# Designing a minibinder against the copper chaperone PCu(A)C

A methionine on one strand of the target is the most distinctive residue of this site, offering its backbone for hydrogen bonding and its flexible side chain for hydrophobic contact. The target is the copper chaperone PCu(A)C from Hyphomicrobiales, and the binder is a 68-residue minibinder. All structures and changes in binding described here are computed predictions, not measurements.

Target sequence: MKNIAHTLACFAAVLALAGSSAQAGDATAGDIVITQAWSRATPSGAKVAGGYLTIENKGAAPDRLISGSGDVAGKFEIHEMAMNNGVMTMRPLDKGLSIEPGKTVKLAPGGHHLMLMDLKQPLKEGDKVPVTLQFEKAGKVTLSLDVQSVGAKGPAGADKK

Starting binder: ESPMEVLRRLLRRLIARGGEYTLEEFEEFRRYFRAHRGEVEKDPEFRRIMEANRRESDKIFFQLLERQ

A model of the two together, with the target as the first chain:
């Protein structure tokens, strides 16, 4: 039995599927586009976690991220971390986070972040954590945070290897 | 002064800063916390300090997670 011609047919289907698998992850409300939503796994007993994502305002008017919520945590805050003259500052943005027209704001470790407080359960690597963000103009946006490893520095694939 | 008495004092100092503390202050606390983690879990007074100051303690603990 000779299986001479069977090897070449598989690669075309794989490429087509790879293109299709890029469909999920983004969320849109009005002029607001959210991408790269992620979190870190938490150690046992942790009561807080970070939420990170990228927010683009494609509109001509400013908008503002006011708040967040989700069943995973009792409270969400928007925080800013800064370092000035050797002093670390971590403070809530009580008036929310402004996103100017045409600008992109990135929430990332060491900068702006969502702070998920009073966690009801640990975040485990591989979890998808539903959250709802409230924007002043765009309204509500529901999305999922993709939970990465404990030491992850970015969204999916950043801590591979 | 015992290691846990030191650690409780360092925690109270960071809490009193209200989210603005030097890297030096934070690193001193982080080093003691890491060295005595097992004892922290068994110290009711450390837990009471954290619970009484939940918002500030959550910020400090978040930074511990970020700077592992």
């Amino acid at each position: 039995m000779k299986n001479i011609a069977h090897t070449l047919a598989c690669f075309a289907a794989v490429l087509a599927l790879a293109g299709s698998s890029a469909q999920a992850g983004d969320a849109t409300a009005g002029d607001i586009v959210i991408t790269q939503a992620w979190s870190r796994a938490t150690p046992s007993g942790a009561k807080v976690a970070g939420g990170y994502l990228t927010i683009e305002n494609k509109g001509a008017a400013p908008d503002r991220l006011i708040s967040g919520s989700g069943d995973v945590a009792g409270k969400f805050e928007i925080h800013e971390m800064a370092m000035n003259n050797g002093v670390m500052t971590m403070r809530p943005l009580d008036k929310g986070l402004s996103i100017e027209p045409g600008k992109t704001v990135k929430l990332a470790p060491g900068g702006h972040h969502l702070m998920l407080m009073d966690l009801k359960q640990p975040l485990k690597e591989g979890d998808k954590v539903p959250v709802t963000l409230q924007f002043e103009k765009a309204g509500k946006v529901t999305l999922s945070l993709d939970v990465q490893s404990v030491g992850a520095k970015g969204p999916a694939g950043a801590d591979k290897k | 002064e015992s290691p846990m008495e030191v650690l409780r004092r360092l925690l109270r100092r960071l809490i009193a800063r209200g989210g603005e503390y030097t890297l030096e202050e934070f690193e001193e606390f982080r080093r003691y916390f890491r060295a005595h983690r097992g004892e922290v879990e068994k110290d009711p007074e450390f837990r009471r300090i954290m619970e009484a100051n939940r918002r500030e303690s959550d910020k400090i603990f978040f930074q511990l997670l970020e700077r592992q």

That methionine is target M88. Binder G19, Y21 and L23, in and around a short strand, make backbone hydrogen bonds to target M90, M88 and G86, respectively. The binder's fourth helix supplies most other contacts, from the salt bridges of R54 and R55, through F62, to L65 and E66. Each round applies one or more swaps to the incumbent, the best design so far.

## The fourth helix and the target's D118 edge

Round 1 makes the swap R54->K on the fourth helix, and it is predicted to improve binding. Lysine keeps the salt bridge that arginine makes with target D118, presenting the charge on a compact amine. The contacts are unchanged and do not explain the gain. K54 is carried forward.

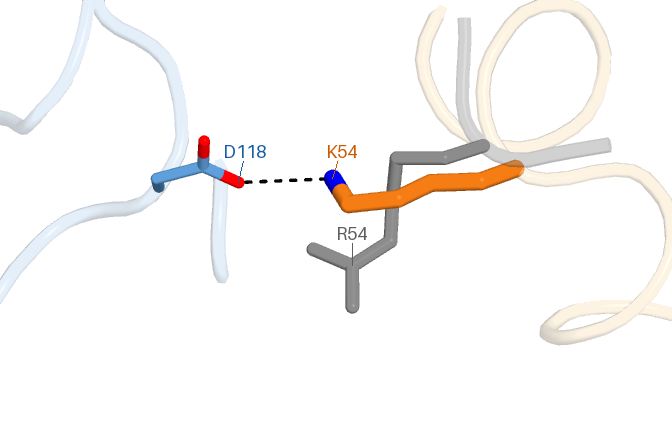
Binder R54->K beside target D118, with the old side chain in gray, the new one in orange and the target in blue. In every panel, a dashed line is a polar contact in that particular model; only those that persist from model to model count as bonds in the text.

In round 2, D58->E, a helical turn further along, is computed to be unfavorable. Aspartate rests against target V48. The longer glutamate also reaches target M117, but brings its negative charge close to D118, and that repulsion may outweigh the added contact. D58 stays.

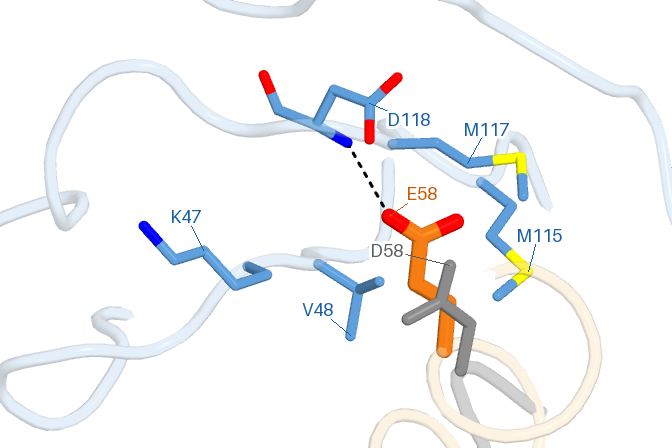
Binder D58->E among target K47, V48, M115, M117 and D118.

Round 3 tries F62->W, which is predicted to weaken binding greatly. The phenylalanine lies in a largely nonpolar pocket formed by target V48, A49, G50, M90, H113 and M115. With tryptophan, the binder cannot be placed reliably, perhaps because the larger ring system does not fit. The swap is dropped.

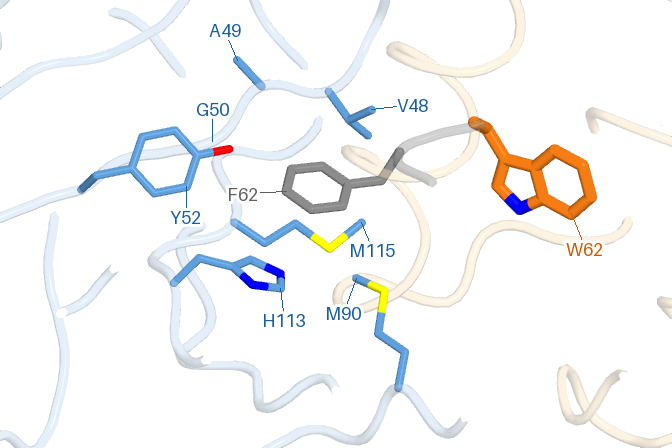
Binder F62->W laid onto the earlier design's pose, with target V48, A49, G50, M90, H113 and M115.

Round 4 combines L11->F, K54->R and L65->E, and the set is predicted to impair binding. In the incumbent, L11 on the first helix has no lasting target contact, K54 pairs with target D118, and L65 touches target P43 while making a backbone hydrogen bond to R40. The variant's placement is uncertain. Undoing round 1 plausibly contributes, but the effects cannot be separated, and none of the swaps is kept.

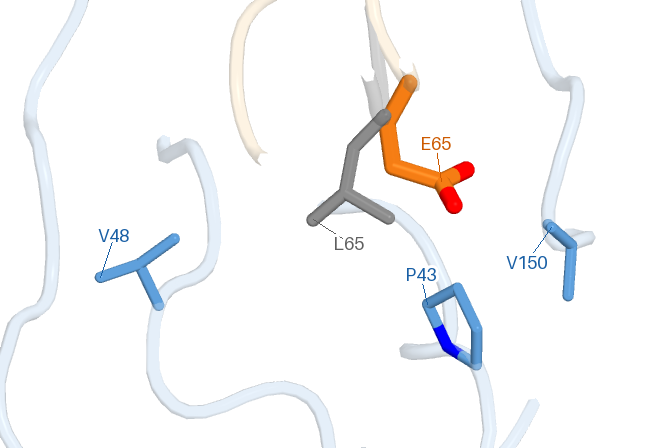
Binder L65->E near target P43, V48 and V150.

## The binder's short strand

In round 5, T22->H is computed to be strongly unfavorable. Threonine only grazes target G86 and V87, yet the histidine variant has no dependable binding position. Such light contacts do not account for the loss. One possibility is that threonine, a β-branched residue suited to strands, holds its neighbors Y21 and L23 in shape for backbone pairing. T22 remains.

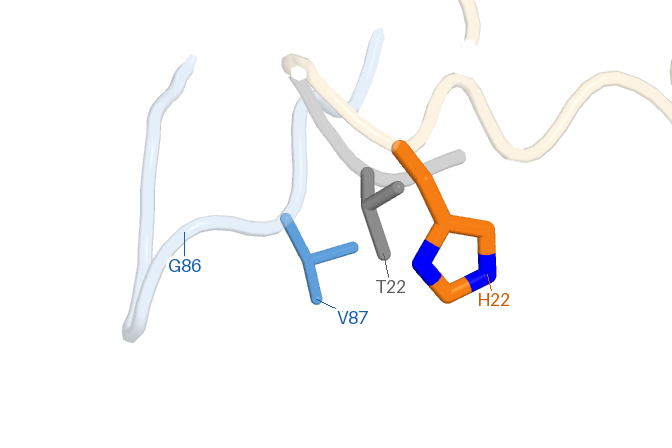
Binder T22->H laid onto the earlier design's pose, beside target G86 and V87.

## Along the face of the fourth helix

Round 6 brings R55->I, which is predicted to weaken binding. Arginine forms a salt bridge with target E77, although it also lies near the positive K75. Isoleucine makes no consistent contact, and binder L65 loses its backbone hydrogen bond to target R40. Either loss might contribute, though neither is established as the cause. The incumbent keeps R55.

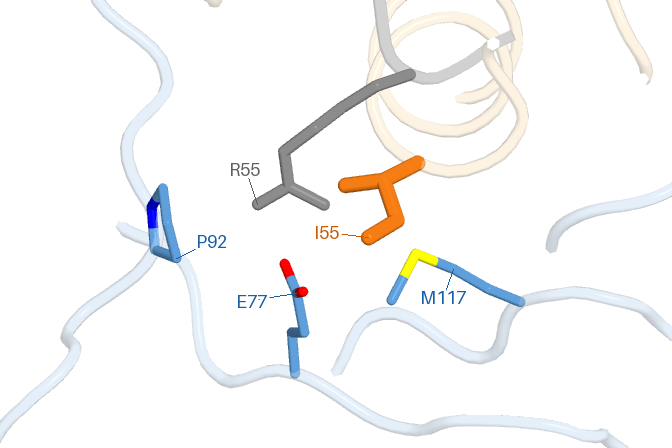
Binder R55->I with target E77, P92 and M117.

The swap in round 7, L65->D, is predicted to impair binding. Aspartate still touches target P43, but the backbone hydrogen bond to R40 disappears. A short, charged side chain is probably a poorer partner than leucine for the nonpolar proline ring. The swap is set aside.

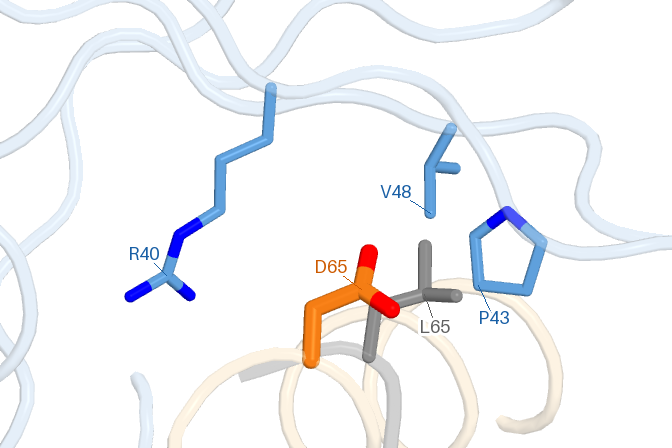
Binder L65->D with target R40, P43 and V48.

Round 8 tests D58->I, computed to be highly unfavorable. Where aspartate lies against target V48, isoleucine leaves no trustworthy model of the complex to inspect. Hydrophobicity alone appears insufficient here, and β-branching may suit the helix poorly. The incumbent is unchanged.

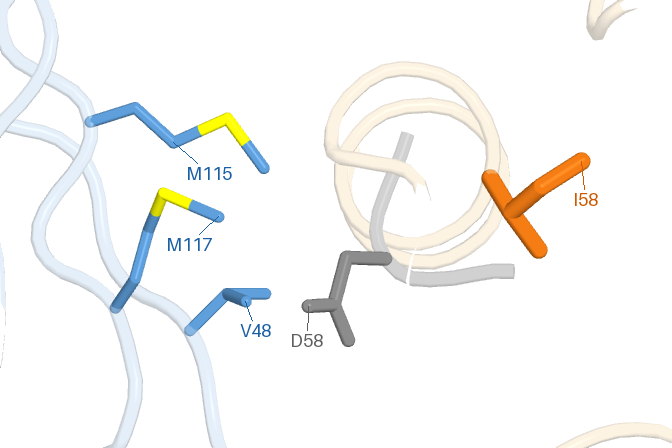
Binder D58->I laid onto the earlier design's pose, near target V48, M115 and M117.

## The pocket around target A49 and G50

In round 9, F62->A is predicted to impair binding severely. Alanine removes the ring that spans the pocket from target V48 to M90 and H113, and the binder's position becomes uncertain. A methyl group presumably leaves too much of this space empty. F62 is retained.

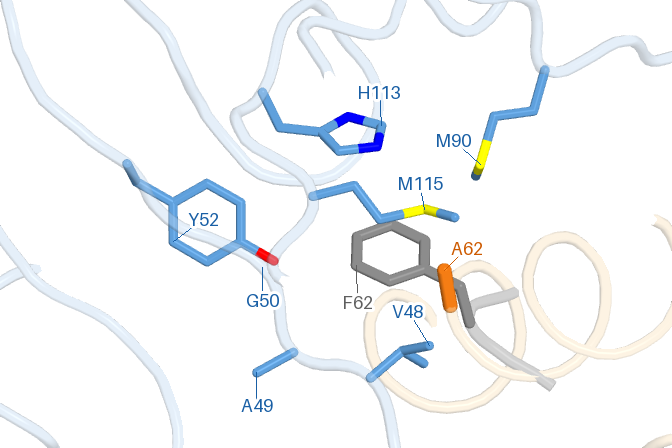
Binder F62->A amid target V48, A49, G50, M90, H113 and M115.

Round 10 tries F62->I, and it is computed to be unfavorable. Isoleucine still meets target A49, G50 and M115 but no longer reaches V48, M90 or H113. Binder E66 gains contact with target Y52 and H113, including a hydrogen bond to the histidine. This apparently cannot compensate for a partly filled pocket, and phenylalanine stays.

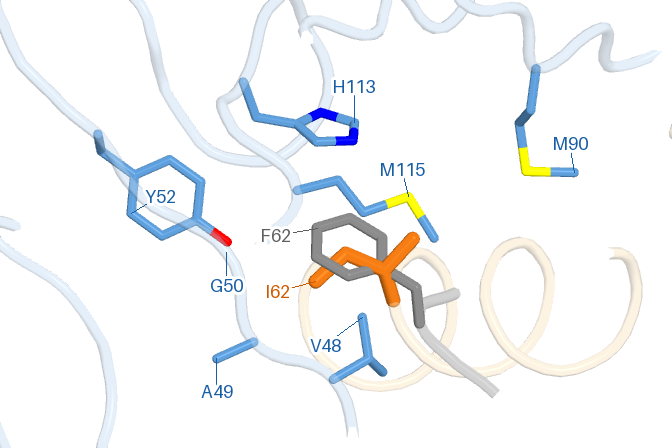
Binder F62->I with target V48, A49, G50, Y52, M90, H113 and M115.

With F62->N, round 11 is predicted to weaken binding sharply. No reliable arrangement emerges to replace the phenylalanine's pocket contacts. Asparagine is both smaller and polar, and burying its amide among valine and methionine side chains is likely to be costly. It is discarded.

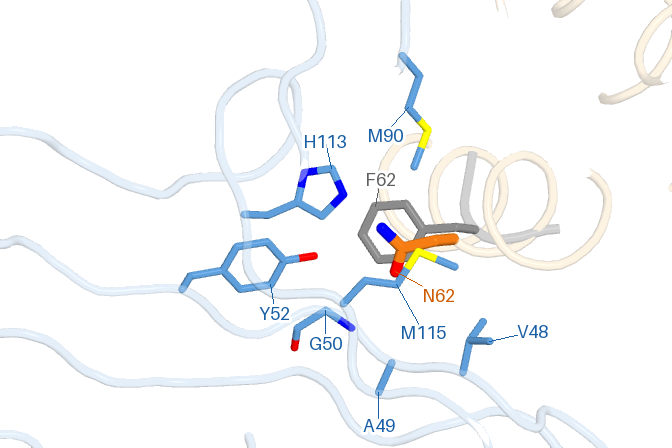
Binder F62->N surrounded by target V48, A49, G50, M90, H113 and M115.

## The charged edge and the methionine-rich strands

Round 12 joins R55->M, D58->E and R67->N, a combination predicted to impair binding. Binder M55 trades the salt bridge to target E77 for contact with K75 and M117. Binder E58 shifts from target V48 to K47 and hydrogen-bonds to the backbone of D118, again putting like charges close together. Binder N67 loses arginine's faint touch on target M88, while binder K59 gains contact with target M115. Round 2 makes E58 a suspect, though the others may share the cost. All are dropped.

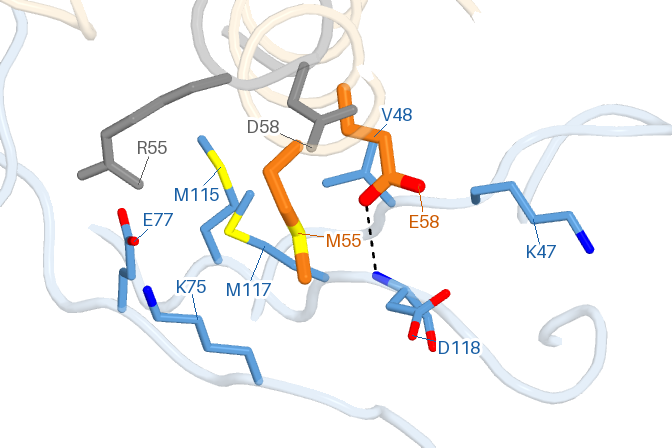
Binder D58->E and R55->M with target K47, V48, K75, E77, M117 and D118.

In round 13, G19->W, E20->R and Y21->F, in and just before the short strand, are together computed to be unfavorable. Binder W19 loses glycine's backbone hydrogen bond to target M90, while binder R20 touches target V87 as glutamate does. Binder F21 keeps the backbone bond to target M88 but not the packing against it, and binder L65 loses its bond to target R40. The loop may need glycine's flexibility, but no variant isolates that. The incumbent stands.

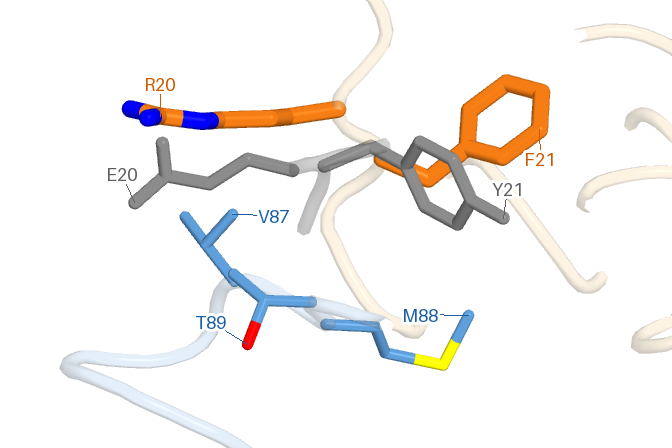
Binder Y21->F and E20->R alongside target V87, M88 and T89.

Round 14 introduces Q63->W on the fourth helix, and it is predicted to strengthen binding. Glutamine contacts target M81, whereas tryptophan spreads across M81, M88 and M90. Flexible, polarizable methionines fit well around aromatic rings, which probably explains the gain.

Nearby, binder F62 now reaches target M81, binder L23 settles against target G86, and binder E66 forms a salt bridge with target R40. Binder Y21 loses its packing with target M88, and binder L65 and E66 lose their backbone bonds to R40, so those bonds appear dispensable. W63 joins K54 in the incumbent.

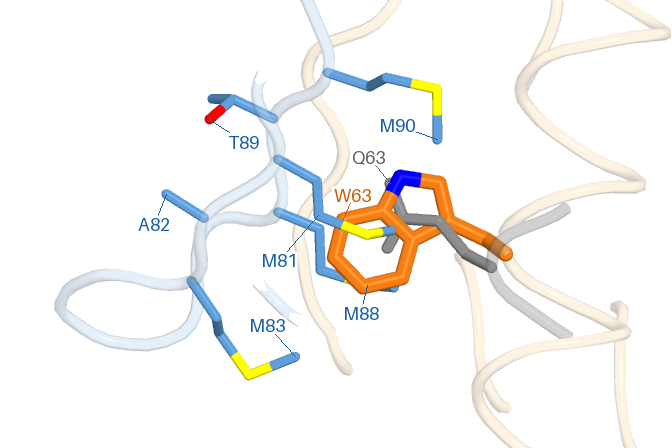
Binder Q63->W with target M81, M83, M88 and M90.

In round 15, the charge reversal R55->D is predicted to leave binding about the same. Aspartate has no steady target contact, giving up both the attraction to target E77 and the repulsion from K75. Binder D58 also ceases to crowd the like-charged target D118, and binder L23 gains contact with target M88. These changes may cancel, which cautions against blaming round 6 on the salt bridge alone. R55 is kept.

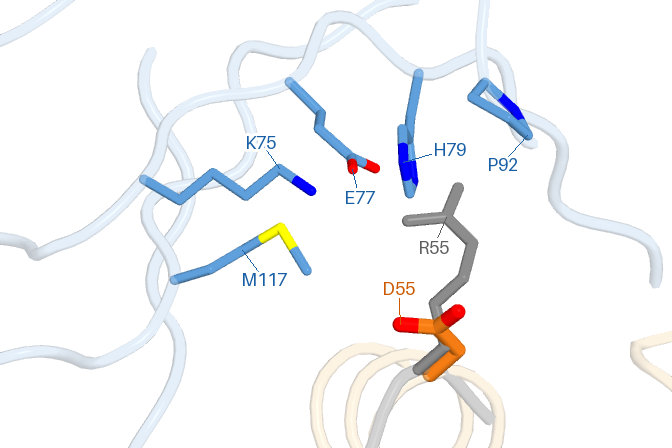
Binder R55->D near target K75, E77, H79, P92 and M117.

## The pocket and its rim

Round 16 repeats F62->I, now beside W63, and it is again predicted to weaken binding. Isoleucine holds on to target V48, A49, M81, M90 and M115 but misses G50 and H113. Binder E66 exchanges its salt bridge with target R40 for contact and a hydrogen bond with Y52. Binder L65 regains its bond to target R40, and binder L23 loses its packing with target G86. The smaller side chain still seems to underfill the pocket and is not adopted.

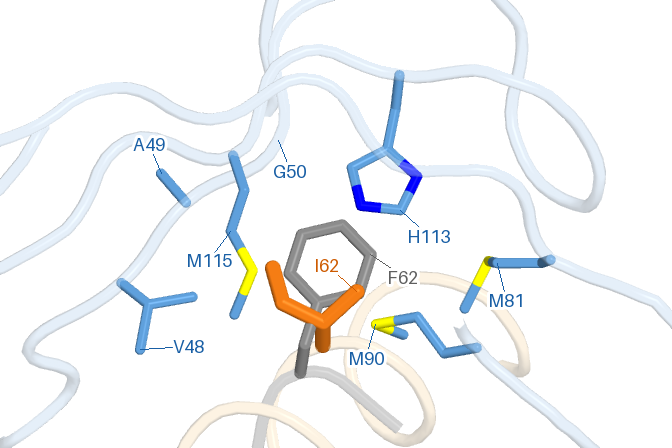
Binder F62->I among target V48, A49, G50, M81, M90, H113 and M115.

F62->L, in round 17, is computed to be unfavorable. Leucine preserves contact with target H113, A49 and the methionines but loses V48 and G50. Binder L23, L65 and E66 undergo the same changes at target G86 and R40 as in round 16, and binder Q68 picks up target V150. Neither aliphatic isomer appears to match the reach of a flat phenyl ring, so F62 stays.

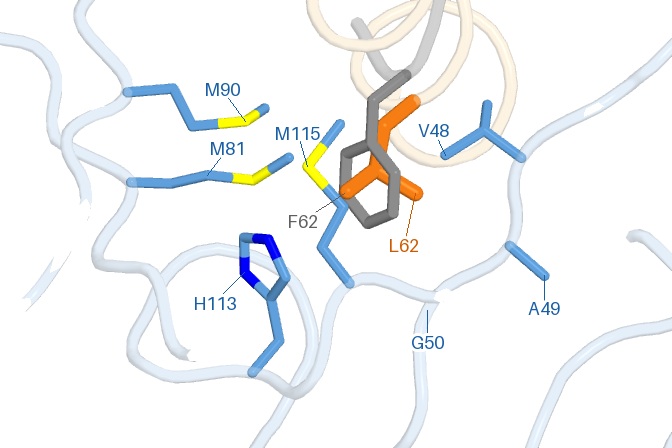
Binder F62->L among target V48, A49, G50, M81, M90, H113 and M115.

Round 18 combines Y21->F, D58->Y and L65->Q, and the set is predicted to improve binding. Binder D58 touches target V48 and sits near the like-charged D118. Tyrosine removes that repulsion, lies against target K47, V48, M117 and D118, and hydrogen-bonds to D118. Binder Q65 keeps contact with target P43 and replaces leucine's packing against V48 with a hydrogen bond to its backbone. Binder F21 retains its backbone bond to target M88 and, like binder L23, gains packing against it. At target M90, the backbone bond from binder G19 disappears and binder K59 supplies a new hydrogen bond.

Y58 offers a persuasive chemical explanation, but no swap is tested alone, so the credit belongs to the set. All three are carried forward.

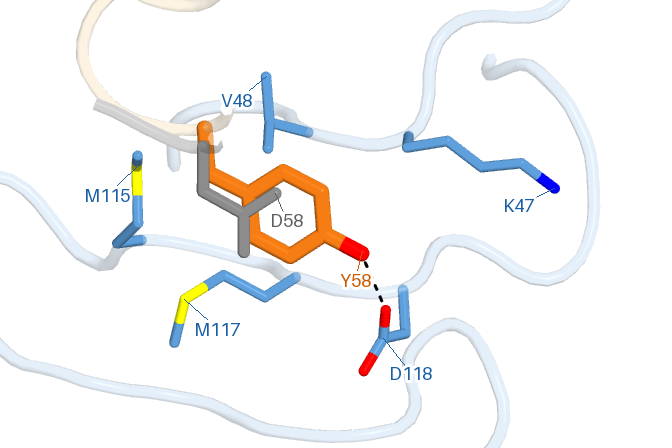
Binder D58->Y with target K47, V48, M115, M117 and D118.

## The whole interface

The best design overall is that of round 18, carrying Y21->F, R54->K, D58->Y, Q63->W and L65->Q. It is predicted to bind far better than the starting binder, and its interface is modelled with confidence.

Final binder: ESPMEVLRRLLRRLIARGGEFTLEEFEEFRRYFRAHRGEVEKDPEFRRIMEANKRESYKIFFWLQERQ

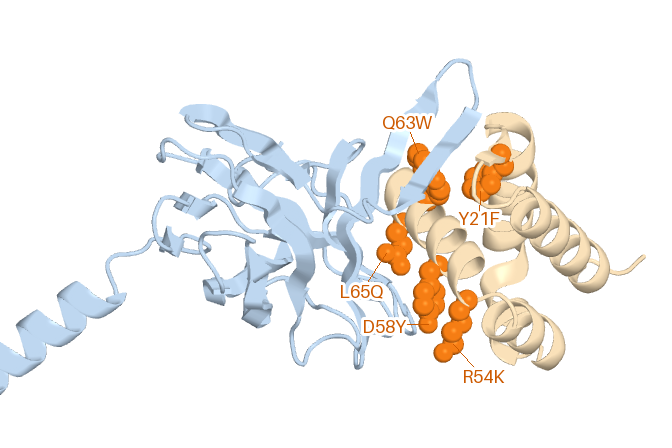
The final complex, with the target in pale blue, the binder in pale orange and the side chains that differ from the start as orange spheres.

The predictions favor an aromatic face on the binder's fourth helix. Position 62 calls for phenylalanine in the pocket around target A49 and G50: leucine and isoleucine fall short, and alanine, asparagine and tryptophan fare far worse. Position 63 favors tryptophan across target M81, M88 and M90.

Around that core, the predictions prefer lysine to arginine at binder position 54, opposite target D118. They support binder Y58, Q65 and F21 as a group, pairing neutral hydrogen-bonding side chains on the helix with a ring against target M88. They disfavor glutamate or isoleucine at 58, aspartate at 65 and isoleucine at 55, although the salt bridge from 55 appears optional once W63 is present. On the binder's strand, the favored designs keep the backbone pairing of positions 21 and 23 with target M88 and G86, and keep threonine rather than histidine at 22, however little that residue touches the target.